Designing a nanobody against a CGNR zinc finger protein

The target is a zinc finger CGNR domain-containing protein from Actinomycetes, and the sequence used here may be just one domain of it. The site is built from helices and neighboring loops, and it mixes nonpolar and aromatic side chains with histidines and acidic groups.

Target sequence: MEFPLLGTEPLAVEFANTWYDDGAVDYLATPELVRGWFQAYGDAHDAGVHRVPTRDAGRVRELRGHVHRLLAAVADGRHPGPDPIAAVNDCAALAYSSVRLTWPSGGRPSASTDSATSGTTRLLAALASEAIELAAGDDRIGRCEGPGCRMLFVRTHGRRRFCHASCSQRGRQARYYRKTH

Starting nanobody (VHH): QVQLVESGGGVVQTGDSLMLSCTVSGHGSRPYAAGWFRQTPRKQREFVAAIRLVDGSEIYGNSVKGRFTVSRDNAKNMVYLRMNSLKPEDTAVYFCAVSRYLYFRIMPEEVYAYWGQGTQVTVSS

In silico complex, binder last:
Amino acid sequence: MEFPLLGTEPLAVEFANTWYDDGAVDYLATPELVRGWFQAYGDAHDAGVHRVPTRDAGRVRELRGHVHRLLAAVADGRHPGPDPIAAVNDCAALAYSSVRLTWPSGGRPSASTDSATSGTTRLLAALASEAIELAAGDDRIGRCEGPGCRMLFVRTHGRRRFCHASCSQRGRQARYYRKTH
Amino acid sequence: QVQLVESGGGVVQTGDSLMLSCTVSGHGSRPYAAGWFRQTPRKQREFVAAIRLVDGSEIYGNSVKGRFTVSRDNAKNMVYLRMNSLKPEDTAVYFCAVSRYLYFRIMPEEVYAYWGQGTQVTVSS
Repeated sequence: MEFPLLGTEPLAVEFANTWYDDGAVDYLATPELVRGWFQAYGDAHDAGVHRVPTRDAGRVRELRGHVHRLLAAVADGRHPGPDPIAAVNDCAALAYSSVRLTWPSGGRPSASTDSATSGTTRLLAALASEAIELAAGDDRIGRCEGPGCRMLFVRTHGRRRFCHASCSQRGRQARYYRKTH
Repeated sequence: QVQLVESGGGVVQTGDSLMLSCTVSGHGSRPYAAGWFRQTPRKQREFVAAIRLVDGSEIYGNSVKGRFTVSRDNAKNMVYLRMNSLKPEDTAVYFCAVSRYLYFRIMPEEVYAYWGQGTQVTVSS
């Protein structure tokens, strides 16, 4: 399975869709899959700035769970509970910087900006911020009505019912993924 | 609600350089990407360059790669397009645009929700 799964949606929605079929399919199940997701982002834009160290995979998967719960609840017209809200708020706050004083014993004081210097942290903060904007904004989030497809998507206009013309194909891909992973 | 104003267009000669600026203002969410597009009277609008505002990563259209540089100043809410080694083929109305969301791909026009009015660049042979 190559990422992105839909390719046409905001990145936070693409991210949420990596948790599929109520968790029976987890497209970010391993650190390698997490790295693959971020590398597809970097490769698609010739950016190369979105490397994800193996140690960060757990943090990525944790935010993904909360973003999925938030956006799925929005799509269903339900409150997600407090945990997803707190998680996206805390993560989005990492996009801001603060000045820090460092003064080693016997050394000189220095000031630095404590900001998201990691590509992973910066991207996760952007994803969290986007999830908040989607949840609170005027754009509606829907679920695909295709057989066996429950992918989230943004309804830009009208009464769009399907995430993509080939939504049944995505259901088959998810079943194939479960059999091989 | 988001407003974009381009400036810096004008008439220059082949080989000259020019810098376009785009001021991004308004209420609401911070944009995630900024892009430059150009339009001639007889052709479809062409992607020129884009930058992700979250991390500064840049992408360029094939016809301008190596000659143009996109950049940003987040403190001033400004996006720039430096155009070097201009050719008559670069003559167009240049538009800046910003996305409401972060996308895997930022070359397609469809990801840009807000557009400026455009600024004319004319390159004399």

Residues are numbered sequentially along each chain, not by an antibody scheme. Structures and outcomes alike are computed, so every statement about binding is a prediction from a modeled interface.

At the start, the binder's CDR3 lies against target residues including P10, L11, Y41, H45 and D139. CDR2 meets the target around Y41 to H50 and at R122, while CDR1 reaches target E133. Each mutant is made from the running best and compared with it.

The first mutant, Y103->S in CDR3, is predicted to bind far more weakly. The tyrosine rests against E9 and P10 of a target loop, whereas with serine the model finds no reliable pose. Aromatic rings stack well on proline, and serine is probably too small to replace that surface.

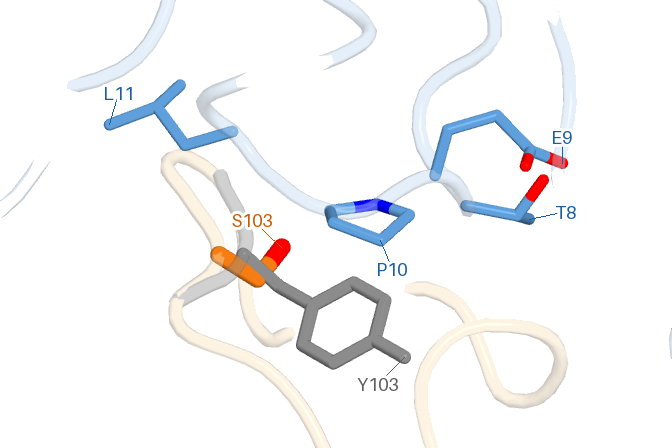
Y103->S near target T8, E9, P10 and L11, with the old side chain in gray, the new one in orange and target residues in blue. The close-ups each come from a single predicted structure, whose polar contacts are dashed; the text follows the consensus of the predictions, so the two can differ.

With F104->Y, also in CDR3, predicted affinity falls. The phenylalanine nestles among target P4, L11, E14, W37, A40 and Y41, and its backbone hydrogen-bonds to H45. The tyrosine version cannot be placed with confidence. Its only addition is a hydroxyl, which suggests that this largely nonpolar pocket lacks the room or a partner for one.

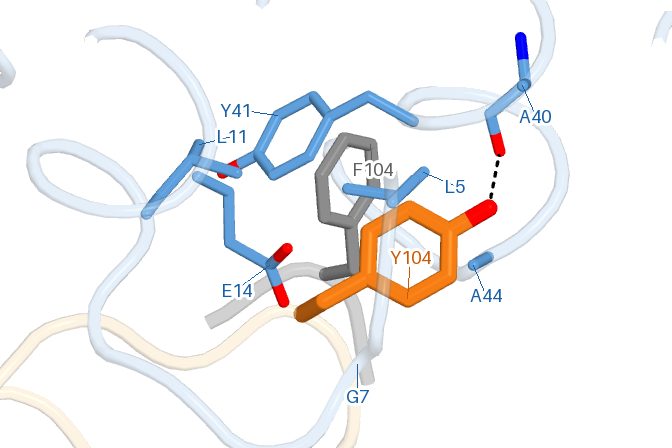
F104->Y among target L5, G7, L11, E14, A40, Y41 and A44.

R52->Y/R100->Y brings a large fall in predicted affinity. In CDR2, R52 lies against target Y41 and H45 and hydrogen-bonds to both, while R100 in CDR3 forms a salt bridge with target D139. The mutant's pose is uncertain. Tyrosine cannot supply the charge for that bridge, but either substitution could be responsible.

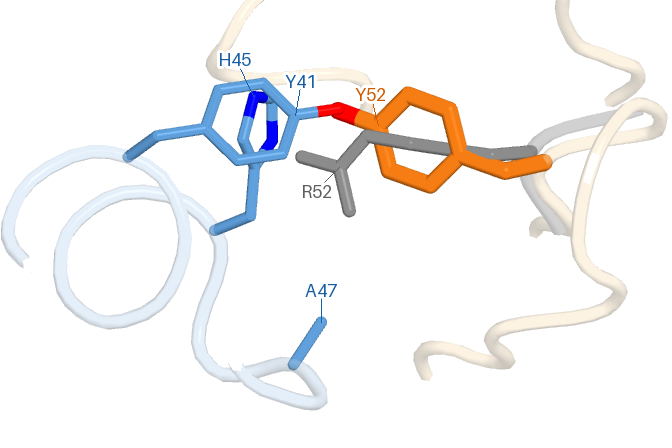
R52->Y beside target Y41, H45 and A47.

F104->V is predicted to bind much more weakly. The ring that sat between target L11, W37 and Y41 is gone, and no dependable pose emerges. Valine is nonpolar but short and branched, so it likely leaves the pocket underfilled. Together with the tyrosine result, this implies that shape matters here as well as hydrophobicity.

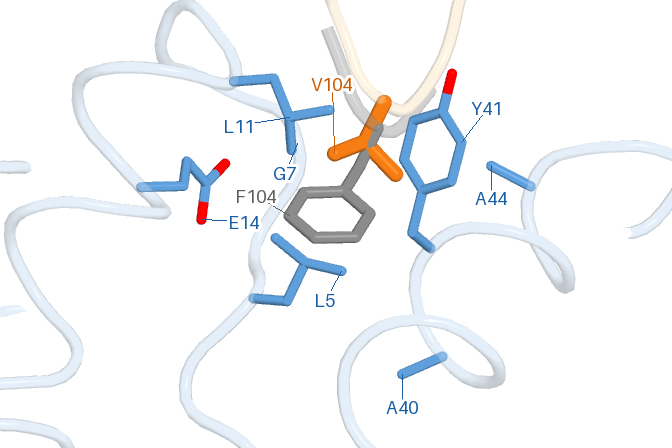
F104->V with target L5, G7, L11, E14, A40, Y41 and A44.

Predicted affinity also falls for F104->Y/R105->K. The binder's R105, in CDR3, leans on target H45, and lysine keeps its charge but lacks its flat guanidinium group. The model leaves the new contacts unresolved. Since F104->Y is unfavorable alone, we learn little about lysine beyond its failure to compensate.

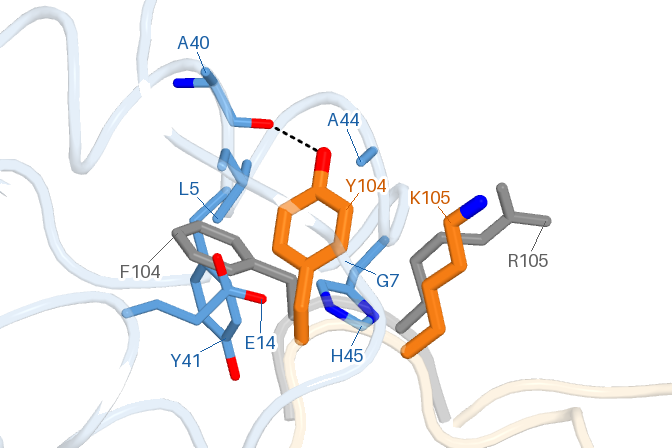
F104->Y/R105->K near target L5, G7, E14, A40, Y41, A44 and H45.

The mutant V54->M/Y101->I is predicted to bind far more weakly. V54, in CDR2, hydrogen-bonds to target R122 through its backbone, which methionine could in principle also do. Y101, in CDR3, lies across target P10, E130, L134 and D139 and hydrogen-bonds to D139. No convincing pose remains. Losing the ring and hydroxyl is a plausible cause, although this pair cannot separate the two substitutions.

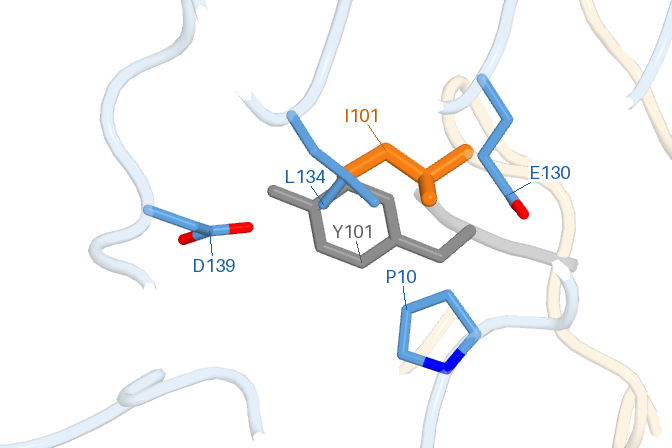
Y101->I beside target P10, E130, L134 and D139.

For S29->A/F104->Y, predicted affinity falls. Alanine removes the CDR1 hydroxyl that hydrogen-bonds to target E133, and the binder's placement is again in doubt. The tyrosine at 104 could account for the result unaided, so the value of the serine's bond stays open.

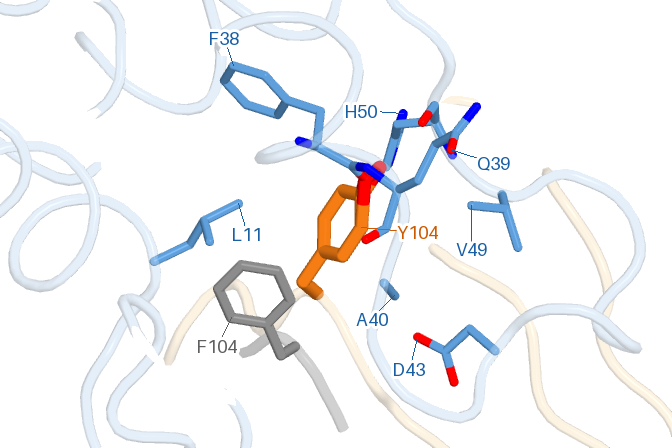
F104->Y drawn with target L11, F38, Q39, A40, D43, V49 and H50.

R30->E, in CDR1, lowers predicted affinity sharply. The arginine has no consistent contact with the target, and the glutamate mutant has no trustworthy pose, so contacts do not explain the loss. Reversing the charge may bring repulsion from the acidic part of the site or alter the loop's shape.

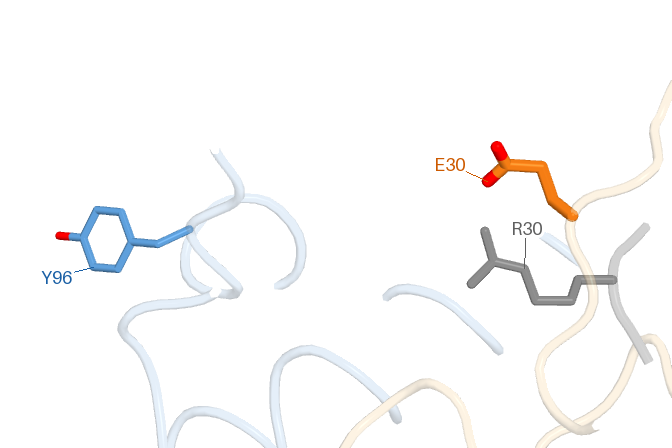
R30->E with target Y96.

G56->D, in CDR2, is predicted to bind more tightly and becomes the running best. Neither glycine nor aspartate touches the target steadily, so any effect appears indirect. Aspartate suits many turns and is less flexible than glycine, so it may steady the loop.

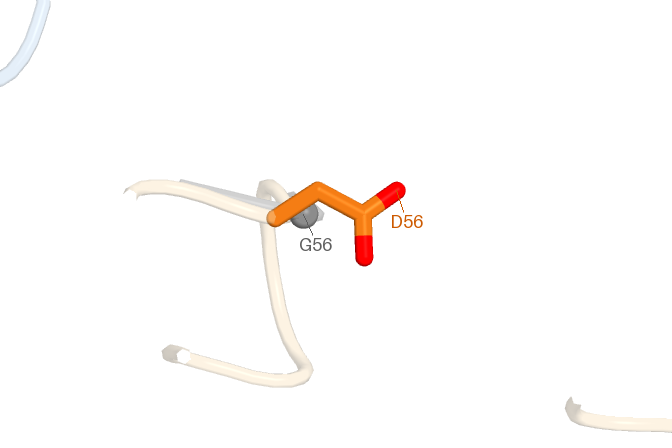
G56->D, with no target residue close enough to be drawn.

With S57->L/R100->H, predicted affinity falls steeply. The small CDR2 serine sits against target A47, and R100 pairs with target D139. The model cannot settle on a pose for the mutant. Leucine may crowd A47, and the shorter, mostly neutral histidine is a poor salt-bridge partner. Both unfavorable pairs involving R100 remove its charge, but neither isolates it.

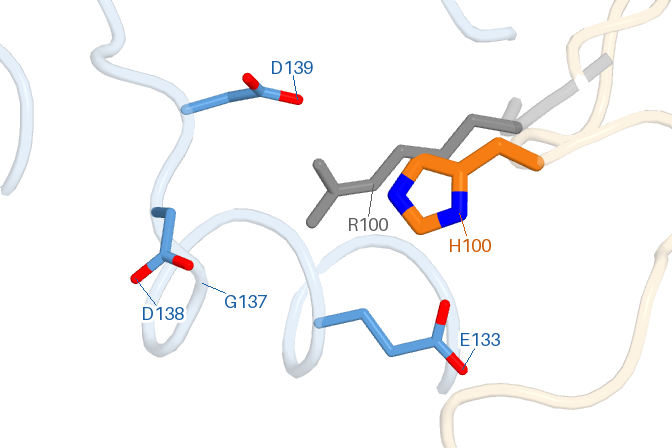
R100->H near target E133, G137, D138 and D139.

Y101->V is predicted to bind much more weakly. In the running best, the tyrosine covers target P10, E130 and L134 and hydrogen-bonds to D139, whereas valine gives no reliable pose. This single substitution shows that the position matters in its own right. Valine, like isoleucine earlier, presumably lacks the reach and the polar tip to serve both the nonpolar surface and the acid.

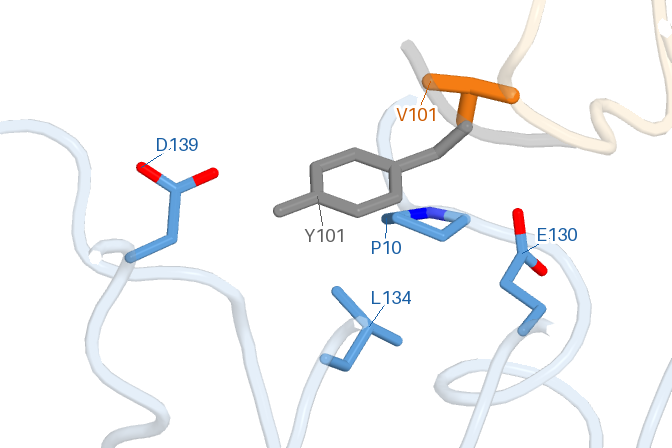
Y101->V beside target P10, E130, L134 and D139.

S29->R leaves predicted affinity about the same, and the running best stays. The serine by now only grazes target E133, while arginine forms a salt bridge with it. Elsewhere, binder L102 loses its packing against target Y41. The changes may cancel, or the bridge may be worth little because water competes for both charges.

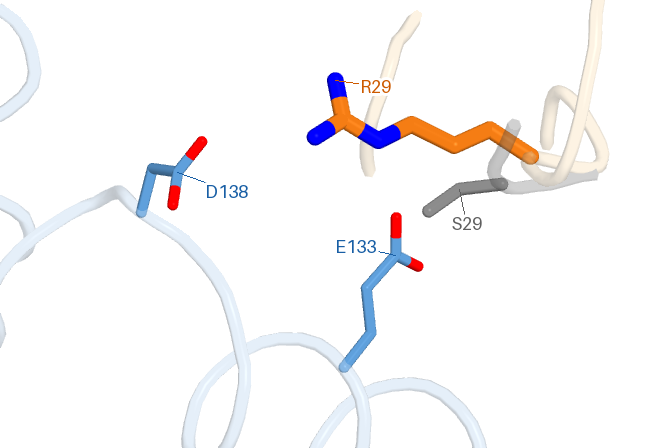
S29->R near target E133 and D138.

Y103->D causes a large drop in predicted affinity. The ring's contact with target E9 and P10 gives way to an unresolved pose. Aspartate may be repelled by E9, but neutral serine also fares badly, so the missing ring is the simpler explanation for both.

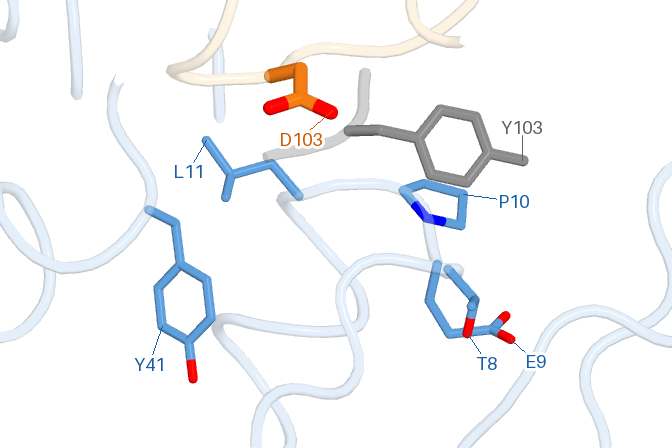
Y103->D near target T8, E9, P10, L11 and Y41.

Predicted affinity rises with G28->T/R52->N, and both substitutions enter the running best. Position 28, in CDR1, has no lasting target contact before or after. Just before this change R52 only packs against target Y41, whereas asparagine hydrogen-bonds to Y41 and H45. The backbone of binder Y103 also gains a hydrogen bond to H45, while F104 loses contact with target E14. A compact amide may fit these polar rings better than a long arginine, though the threonine could contribute indirectly.

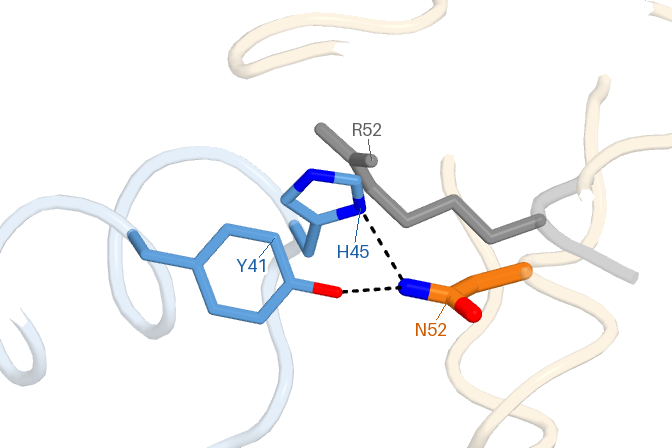
R52->N beside target Y41 and H45.

S29->F/D55->E is predicted to bind more tightly, and the pair is carried forward. Position 29 goes from brushing target E133 to having no regular contact. In CDR2, D55 only skims target A47, H50 and R122, but glutamate hydrogen-bonds to Y41 and H50 and packs against Y41 and A47. Its extra methylene plausibly brings the carboxylate within reach of these partners. The contacts point toward E55, but neither substitution is tested alone.

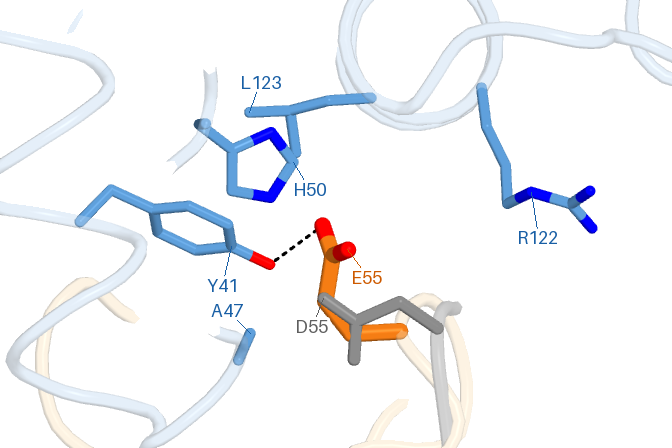
D55->E among target Y41, A47, H50, R122 and L123.

This mutant is the best design overall, combining G28->T/S29->F/R52->N/D55->E/G56->D. It has a confidently modeled interface and is predicted to bind far more tightly than the start.

Final sequence: QVQLVESGGGVVQTGDSLMLSCTVSGHTFRPYAAGWFRQTPRKQREFVAAINLVEDSEIYGNSVKGRFTVSRDNAKNMVYLRMNSLKPEDTAVYFCAVSRYLYFRIMPEEVYAYWGQGTQVTVSS

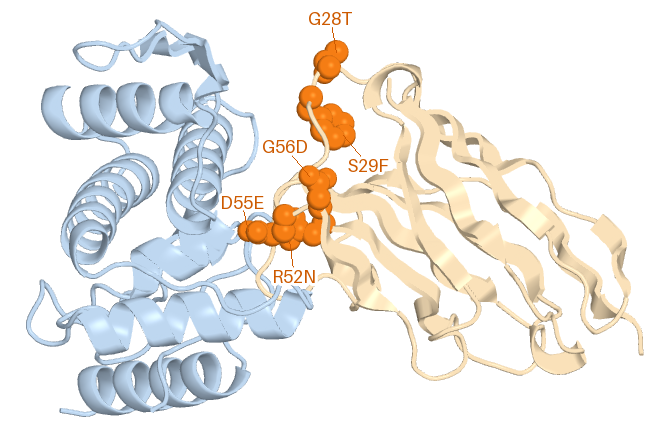
The whole final complex, with the target in pale blue, the binder in pale orange and the side chains that differ from the start as orange spheres.

The predictions favor keeping the aromatic residues of CDR3. Position 104 suits phenylalanine, which in the final model sits among target F3, L5, L11, W37, A40 and Y41. Position 103 suits a tyrosine lying on target T8, E9 and P10, and position 101 a tyrosine that covers P10 and L134 while bonding to D139. Between them, binder L102 makes backbone hydrogen bonds to target L11 and E130, and beside them R100 pairs with D139. L102 is never varied and R100 never alone, so the case for keeping them rests mainly on their contacts.

In CDR2, the predictions favor polar side chains of the right length, with N52 bonding to target Y41 and H45 and E55 to Y41 and H50, although each arrives with a CDR1 substitution. Aspartate at 56 is favored without steady contact. In CDR1, Y32 meets target E133 in the final model, while a salt bridge to that residue from position 29 brings no net predicted gain. The changes to avoid are small side chains at 101, 103 or 104, an added hydroxyl at 104, and glutamate in place of R30.